# Editing a nanobody against a stress-response A/B barrel protein

The target is the stress-response A/B barrel domain-containing protein from Hemiselmis.

Target sequence: MPVKHIVLFKFKADAGDDKISAVKDGLLALKPSLPGILDMSFGATFMHDRAQGYTHALVVDLKDKDALTEYAGNADHVAVITNHIKPNLDAPPLAMDYEF

Starting nanobody, numbered sequentially along the chain: QVQLQESGGGLVQAGGSLRLSCKASGIIFSLYTMTWYRQAPGKERELVALISFRGSTKTVDSVKGRFTISRDNVQNTVYLEMNNLKPEDTAVYYCNADKLGLWTDYWGQGTQVTVSS

Predicted starting complex, target first:
Amino acid sequence: MPVKHIVLFKFKADAGDDKISAVKDGLLALKPSLPGILDMSFGATFMHDRAQGYTHALVVDLKDKDALTEYAGNADHVAVITNHIKPNLDAPPLAMDYEF
Amino acid sequence: QVQLQESGGGLVQAGGSLRLSCKASGIIFSLYTMTWYRQAPGKERELVALISFRGSTKTVDSVKGRFTISRDNVQNTVYLEMNNLKPEDTAVYYCNADKLGLWTDYWGQGTQVTVSS
């Protein structure tokens, strides 16, 4: 069963556009190298009132739960987290996963 | 108590080789992504190589082809084999352990690598 992997990020107010662009580019570059990724999108919220301080979302459609595990353990993915995401976060990200 | 202990640093001539080790205790090692960082004087700490809990590896371009990261889940140890060392590789090398989904990670104390010309 395909999996929807959803992650909400609270980026620091002073995280520059170049830092956020590096996050987006690094994440989207994973799709060609990981065949279990069916689709992938990343963007800033334009509706802030109900966002509870989250600034950006990542949505990844994955082939199945095994593909989610391969995605989670992929070294390029982990490098994006380590180099670009974690240094610019204000709080832990919120993540949800469901089958569809 | 989590502990990460680096070893294998030292002084070496340019073109030489070193093998760094990092032994972990107090964690279920096989569940952690292990990363080597380095910090040269006056510079920010930078990622050098990582090996995920599933064994997938990534090495930064500046050391690609010269450095190899590996892990031994029986010995709870991550290694960095450094070949064809250059003076610009001179830094303190740090071991990092991170479990995907944790907010905090663990750091070793670092080991000095000095490459003379």

Every structure and effect here comes from computational prediction, with nothing measured at the bench.

## 1. L50V and S52N

Together, these CDR2 edits are predicted to be severely damaging. In the starting binder, Leu50 rests on the target's helical Ala75, Val78 and Ala79, while Ser52 hydrogen-bonds to the backbone of target Gly73. The variant cannot be placed reliably, so a shorter hydrophobic reach and a disturbed hydrogen bond are only possible causes. The starting design remains the incumbent.

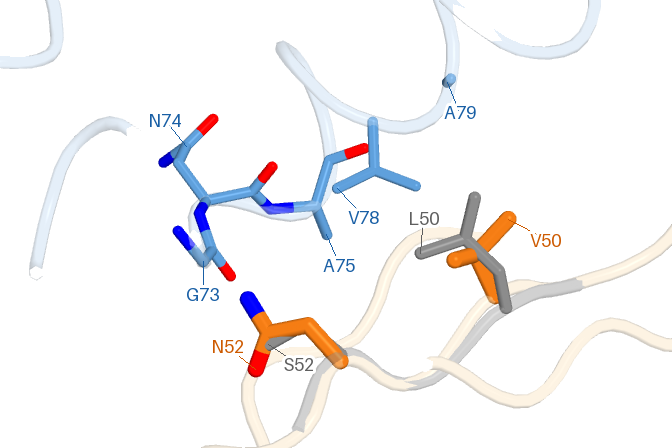
L50V and S52N overlaid on the incumbent's pose near target Gly73, Ala75, Val78 and Ala79, with old side chains gray, new ones orange and target residues blue. Throughout, dashed lines are the polar contacts of just the one model drawn; some don't hold up in repeat predictions, and the text doesn't count them.

## 2. L31T

This CDR1 edit leaves predicted binding essentially unchanged. Neither leucine nor threonine keeps a stable contact with the target, which probably explains the indifference. The edit is not kept.

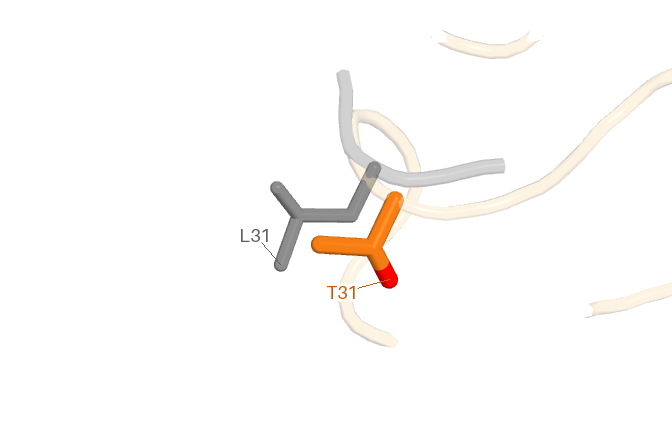
L31T, with no target residue near enough to draw.

## 3. K58R

K58R, in CDR2, is predicted to be deleterious and is dropped. Binder Lys58 forms a salt bridge with target Asp76 and lies against Ala75 and Ala79. Arginine preserves the charge, so its broader tip may be the problem, though the variant's pose is too uncertain to tell.

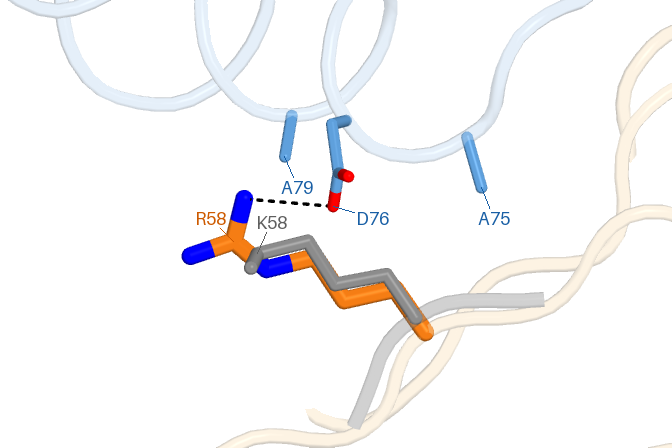
K58R beside target Ala75, Asp76 and Ala79.

## 4. T57V and W103V

Predicted binding is reduced, and neither edit is kept. Thr57 in CDR2 only grazes target Ala75, whereas Trp103 in CDR3 covers the target's loop residues Leu89, Pro92 and Pro93. Losing the large ring seems the likelier cause, but the edits are not separated and the new contacts are uncertain.

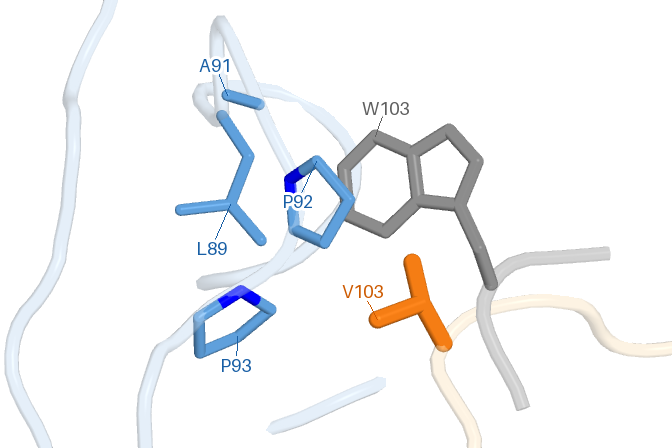
W103V with target Leu89, Ala91, Pro92 and Pro93.

## 5. W103Y

Tyrosine at binder position 103 is predicted to be damaging, so the incumbent stands. No dependable pose emerges. Tyrosine is aromatic, but its smaller ring and polar hydroxyl may suit the target's leucine and prolines less well than tryptophan's indole.

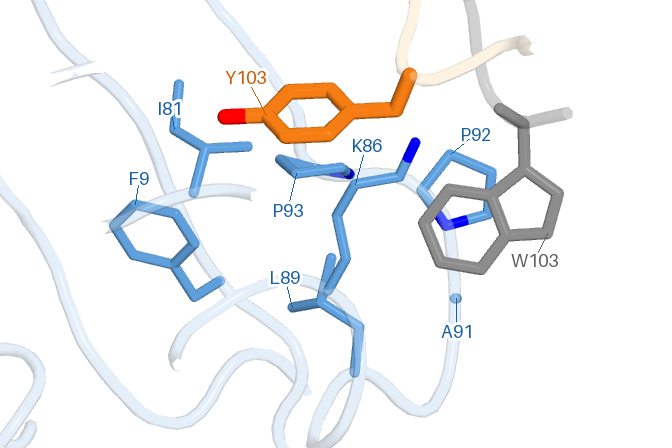
W103Y among target Phe9, Ile81, Lys86, Leu89, Pro92 and Pro93.

## 6. W103S

With W103S, predicted binding is sharply reduced, and the edit is discarded. The variant's placement is unreliable, but a small polar serine presumably replaces little of the indole's packing against the nonpolar target loop.

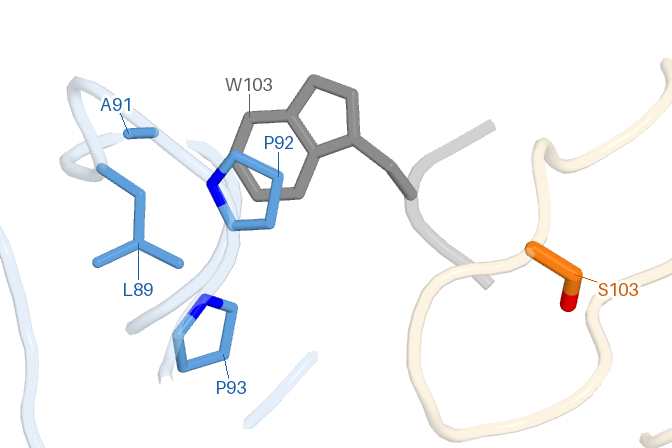
W103S overlaid on the incumbent's pose near target Leu89, Pro92 and Pro93.

## 7. L31T and D98W

This pair is predicted to be advantageous and gives a new incumbent. Binder Thr31 still has no lasting target contact. In CDR3, Asp98 gives up its salt bridge to target Lys86, and tryptophan instead lies against Val78, Ile81 and Lys86. Since L31T alone is neutral, the gain probably comes from D98W, perhaps through covering nonpolar helix surface.

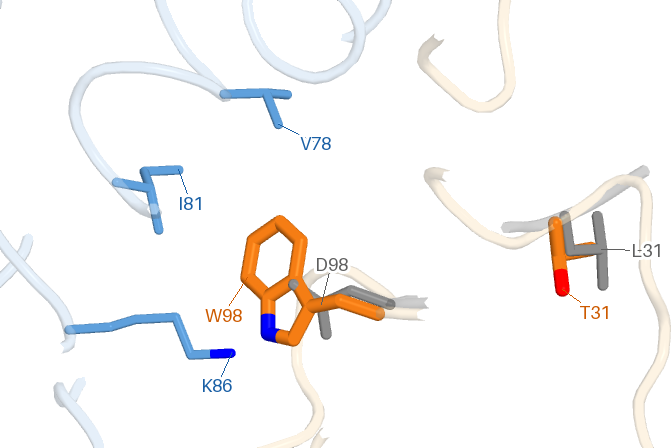
D98W and L31T, shown with target Val78, Ile81 and Lys86.

## 8. S52D and F53V

These CDR2 edits are predicted to be strongly deleterious and are dropped. Binder Ser52 bonds to the backbone of target Gly73, and Phe53 lies over target Ala72 and Gly73. Aspartate may bring an unwelcome charge to that backbone, while valine offers less surface than a ring. Without a trustworthy pose, both remain conjecture.

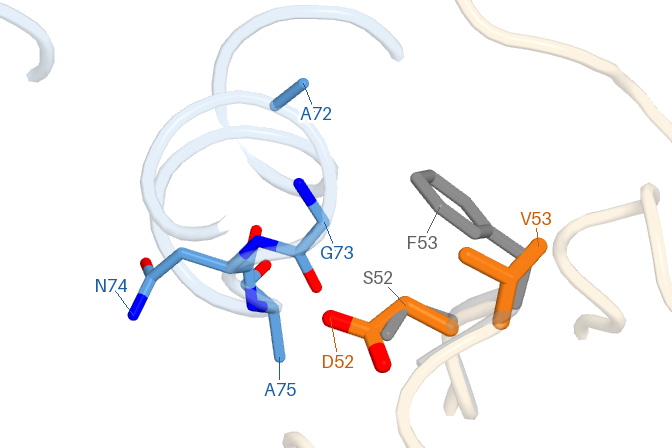
S52D and F53V overlaid on the incumbent's pose by target Ala72, Gly73, Asn74 and Ala75.

## 9. W103F

W103F reduces predicted binding, so tryptophan stays. The incumbent's Trp103 touches target Leu89, Ala91, Pro92 and Pro93; phenylalanine retains the others but misses Pro93. Together with the tyrosine and serine results, this suggests that the loop favors the indole's full span.

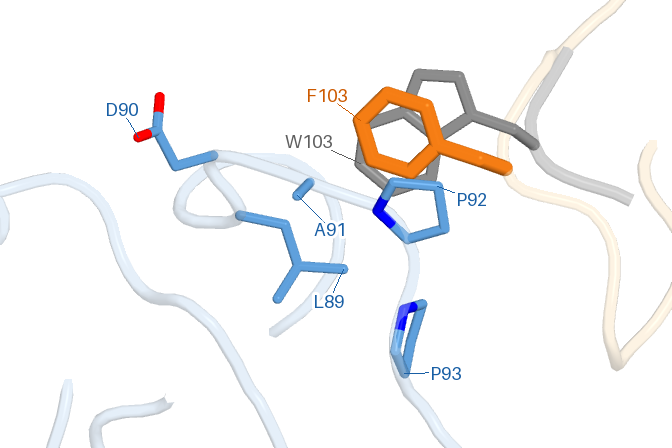
W103F against target Leu89, Ala91, Pro92 and Pro93.

## 10. S52T

S52T is predicted to be beneficial and joins the incumbent. Threonine preserves serine's hydrogen bond and packing with target Gly73, and also reaches Ala75 and Val78. Its extra methyl group plausibly fills a small nonpolar space while the hydroxyl stays in place.

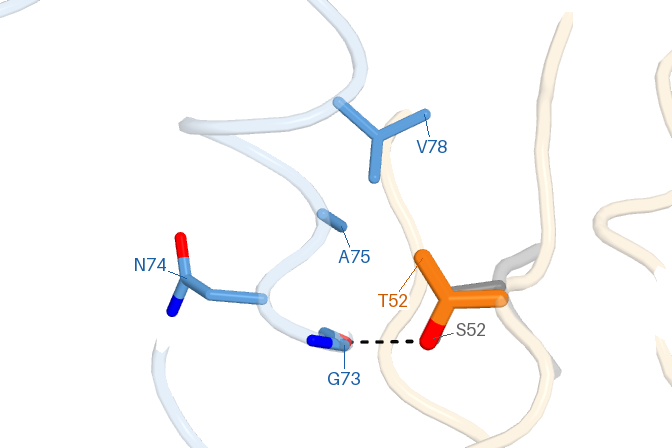
S52T beside target Gly73, Asn74, Ala75 and Val78.

## 11. F53I and S56Y

Predicted binding is greatly reduced by this CDR2 pair, and the incumbent holds. Binder Phe53 covers target Ala72 and Gly73, while Ser56 nestles against target Asn74 and Ala75, hydrogen-bonding to the latter's backbone. Isoleucine lacks the flat ring, and tyrosine may be too bulky for serine's place. The variant has no reliable pose, and either edit could be responsible.

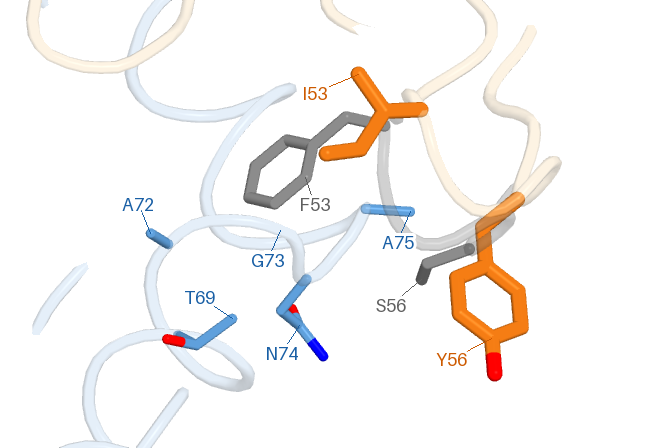
S56Y and F53I near target Thr69, Ala72, Gly73, Asn74 and Ala75.

## 12. R54L

This CDR2 edit improves predicted binding and is carried forward. Binder Arg54 leans on target Thr69 and Gly73 without forming a salt bridge. Leucine keeps both contacts and adds packing against Glu70, suggesting that a compact nonpolar shape serves better here than a positive charge.

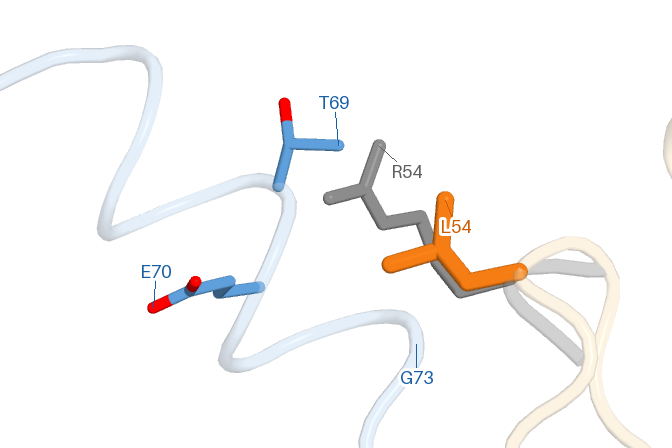
R54L with target Thr69, Glu70 and Gly73.

## 13. L50Q and L54V

The combination is predicted to be highly damaging and is set aside. Binder Gln50 keeps target Val78 but loses Ala75 and Ala79. Val54 keeps target Gly73 but loses Thr69 and Glu70, and the binder's neighboring Phe53 also loses Thr69. Added polarity at 50 and shorter reach at 54 may both contribute.

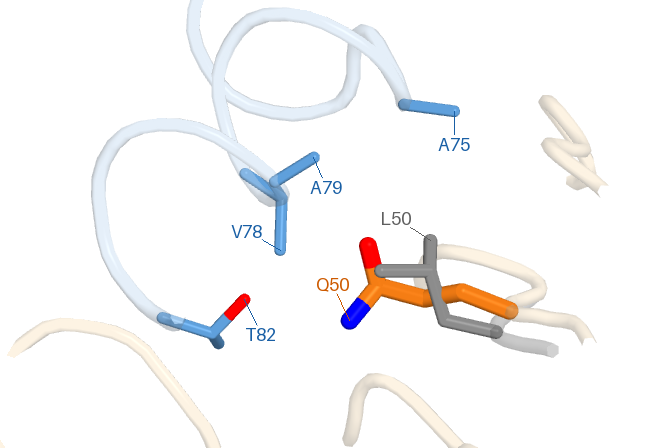
L50Q facing target Ala75, Val78, Ala79 and Thr82.

## 14. D105Y

D105Y, in CDR3, is predicted to be deleterious and is not adopted. The incumbent's Asp105 forms a salt bridge with target Lys86. Tyrosine still touches that lysine, but its packing apparently does not make up for the lost charge pairing.

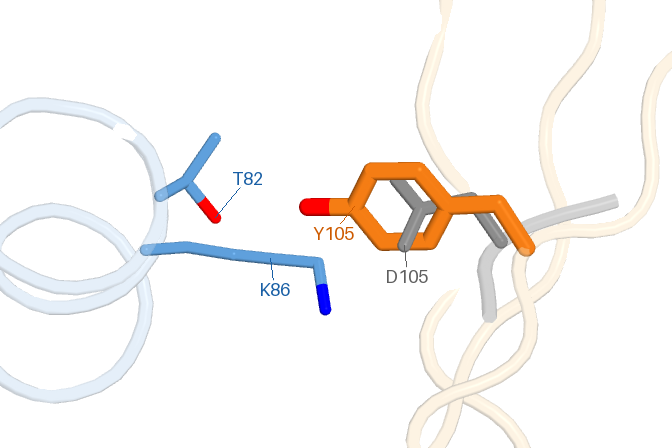
D105Y near target Thr82 and Lys86.

## 15. W98D

This reversion is predicted to be neutral, and the incumbent keeps Trp98. Packing against target Val78, Ile81 and Lys86 gives way to the original salt bridge with Lys86. The contacts do not explain why tryptophan's advantage in variant 7 disappears, although the intervening CDR2 edits may make it less important.

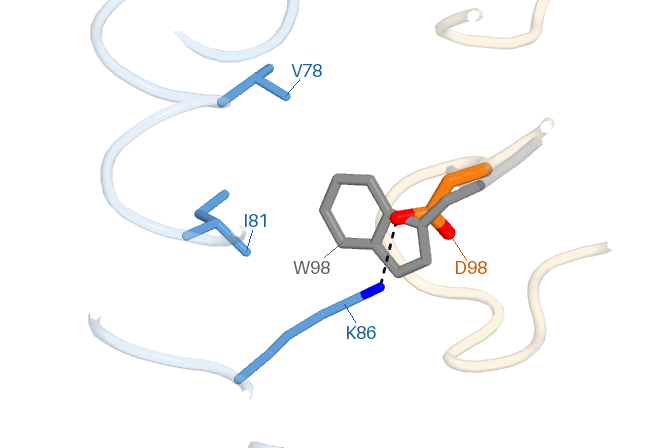
W98D with target Val78, Ile81 and Lys86.

## 16. K99N and G101R

Predicted binding is improved, and both CDR3 edits enter the incumbent. Neither position contacts the target consistently, before or after. Elsewhere, binder Trp103 gains target Ile81 and Lys86 while losing Ala91; Trp98 loses target Ile81, and Phe53 loses target Thr69. An indirect change in loop shape is plausible, but neither edit can be credited alone.

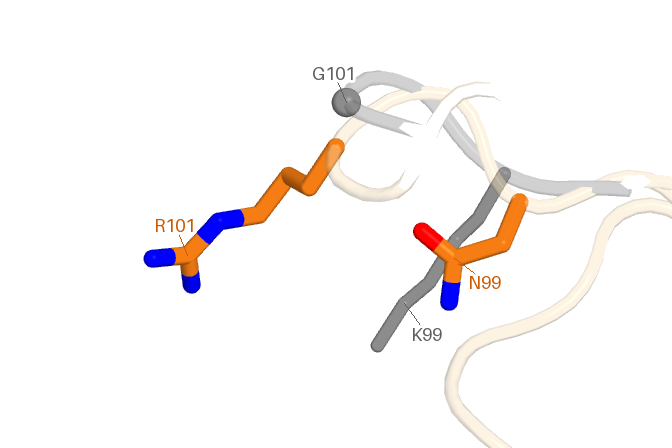
K99N and G101R, with no target residue close enough to show.

## The resulting design

Variant 16 is the best overall, with predicted binding greatly improved over the start and a confidently modelled interface. It carries L31T, S52T, R54L, D98W, K99N and G101R.

Final sequence: QVQLQESGGGLVQAGGSLRLSCKASGIIFSTYTMTWYRQAPGKERELVALITFLGSTKTVDSVKGRFTISRDNVQNTVYLEMNNLKPEDTAVYYCNAWNLRLWTDYWGQGTQVTVSS

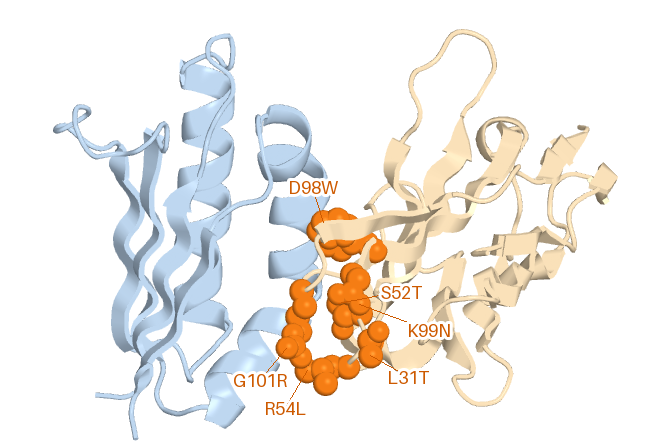
The whole final complex, with the target pale blue, the binder pale orange and side chains that differ from the start as orange spheres.

## What this target wants from a binder

The predictions favor close nonpolar packing along the target's largely helical stretch from Thr69 to Lys86. In the binder's CDR2, that means leucine at 50 over target Ala75, Val78 and Ala79, phenylalanine at 53, and leucine rather than arginine at 54. Small hydroxyl-bearing side chains bond to the target backbone: threonine at 52, in preference to serine, and serine at 56. The evidence for positions 50, 53 and 56 comes only from paired edits.

In CDR3, the predictions favor tryptophan at 103, spanning target Leu89, Pro92 and Pro93, while position 98 accepts tryptophan or aspartate once CDR2 is improved. Salt bridges from binder Lys58 to target Asp76, and from binder Asp105 to target Lys86, complement the packing.

The predictions disfavor smaller side chains at 103, arginine at 58, tyrosine at 105, and paired CDR2 edits that trim nonpolar contacts or replace the small hydrogen-bonding residues.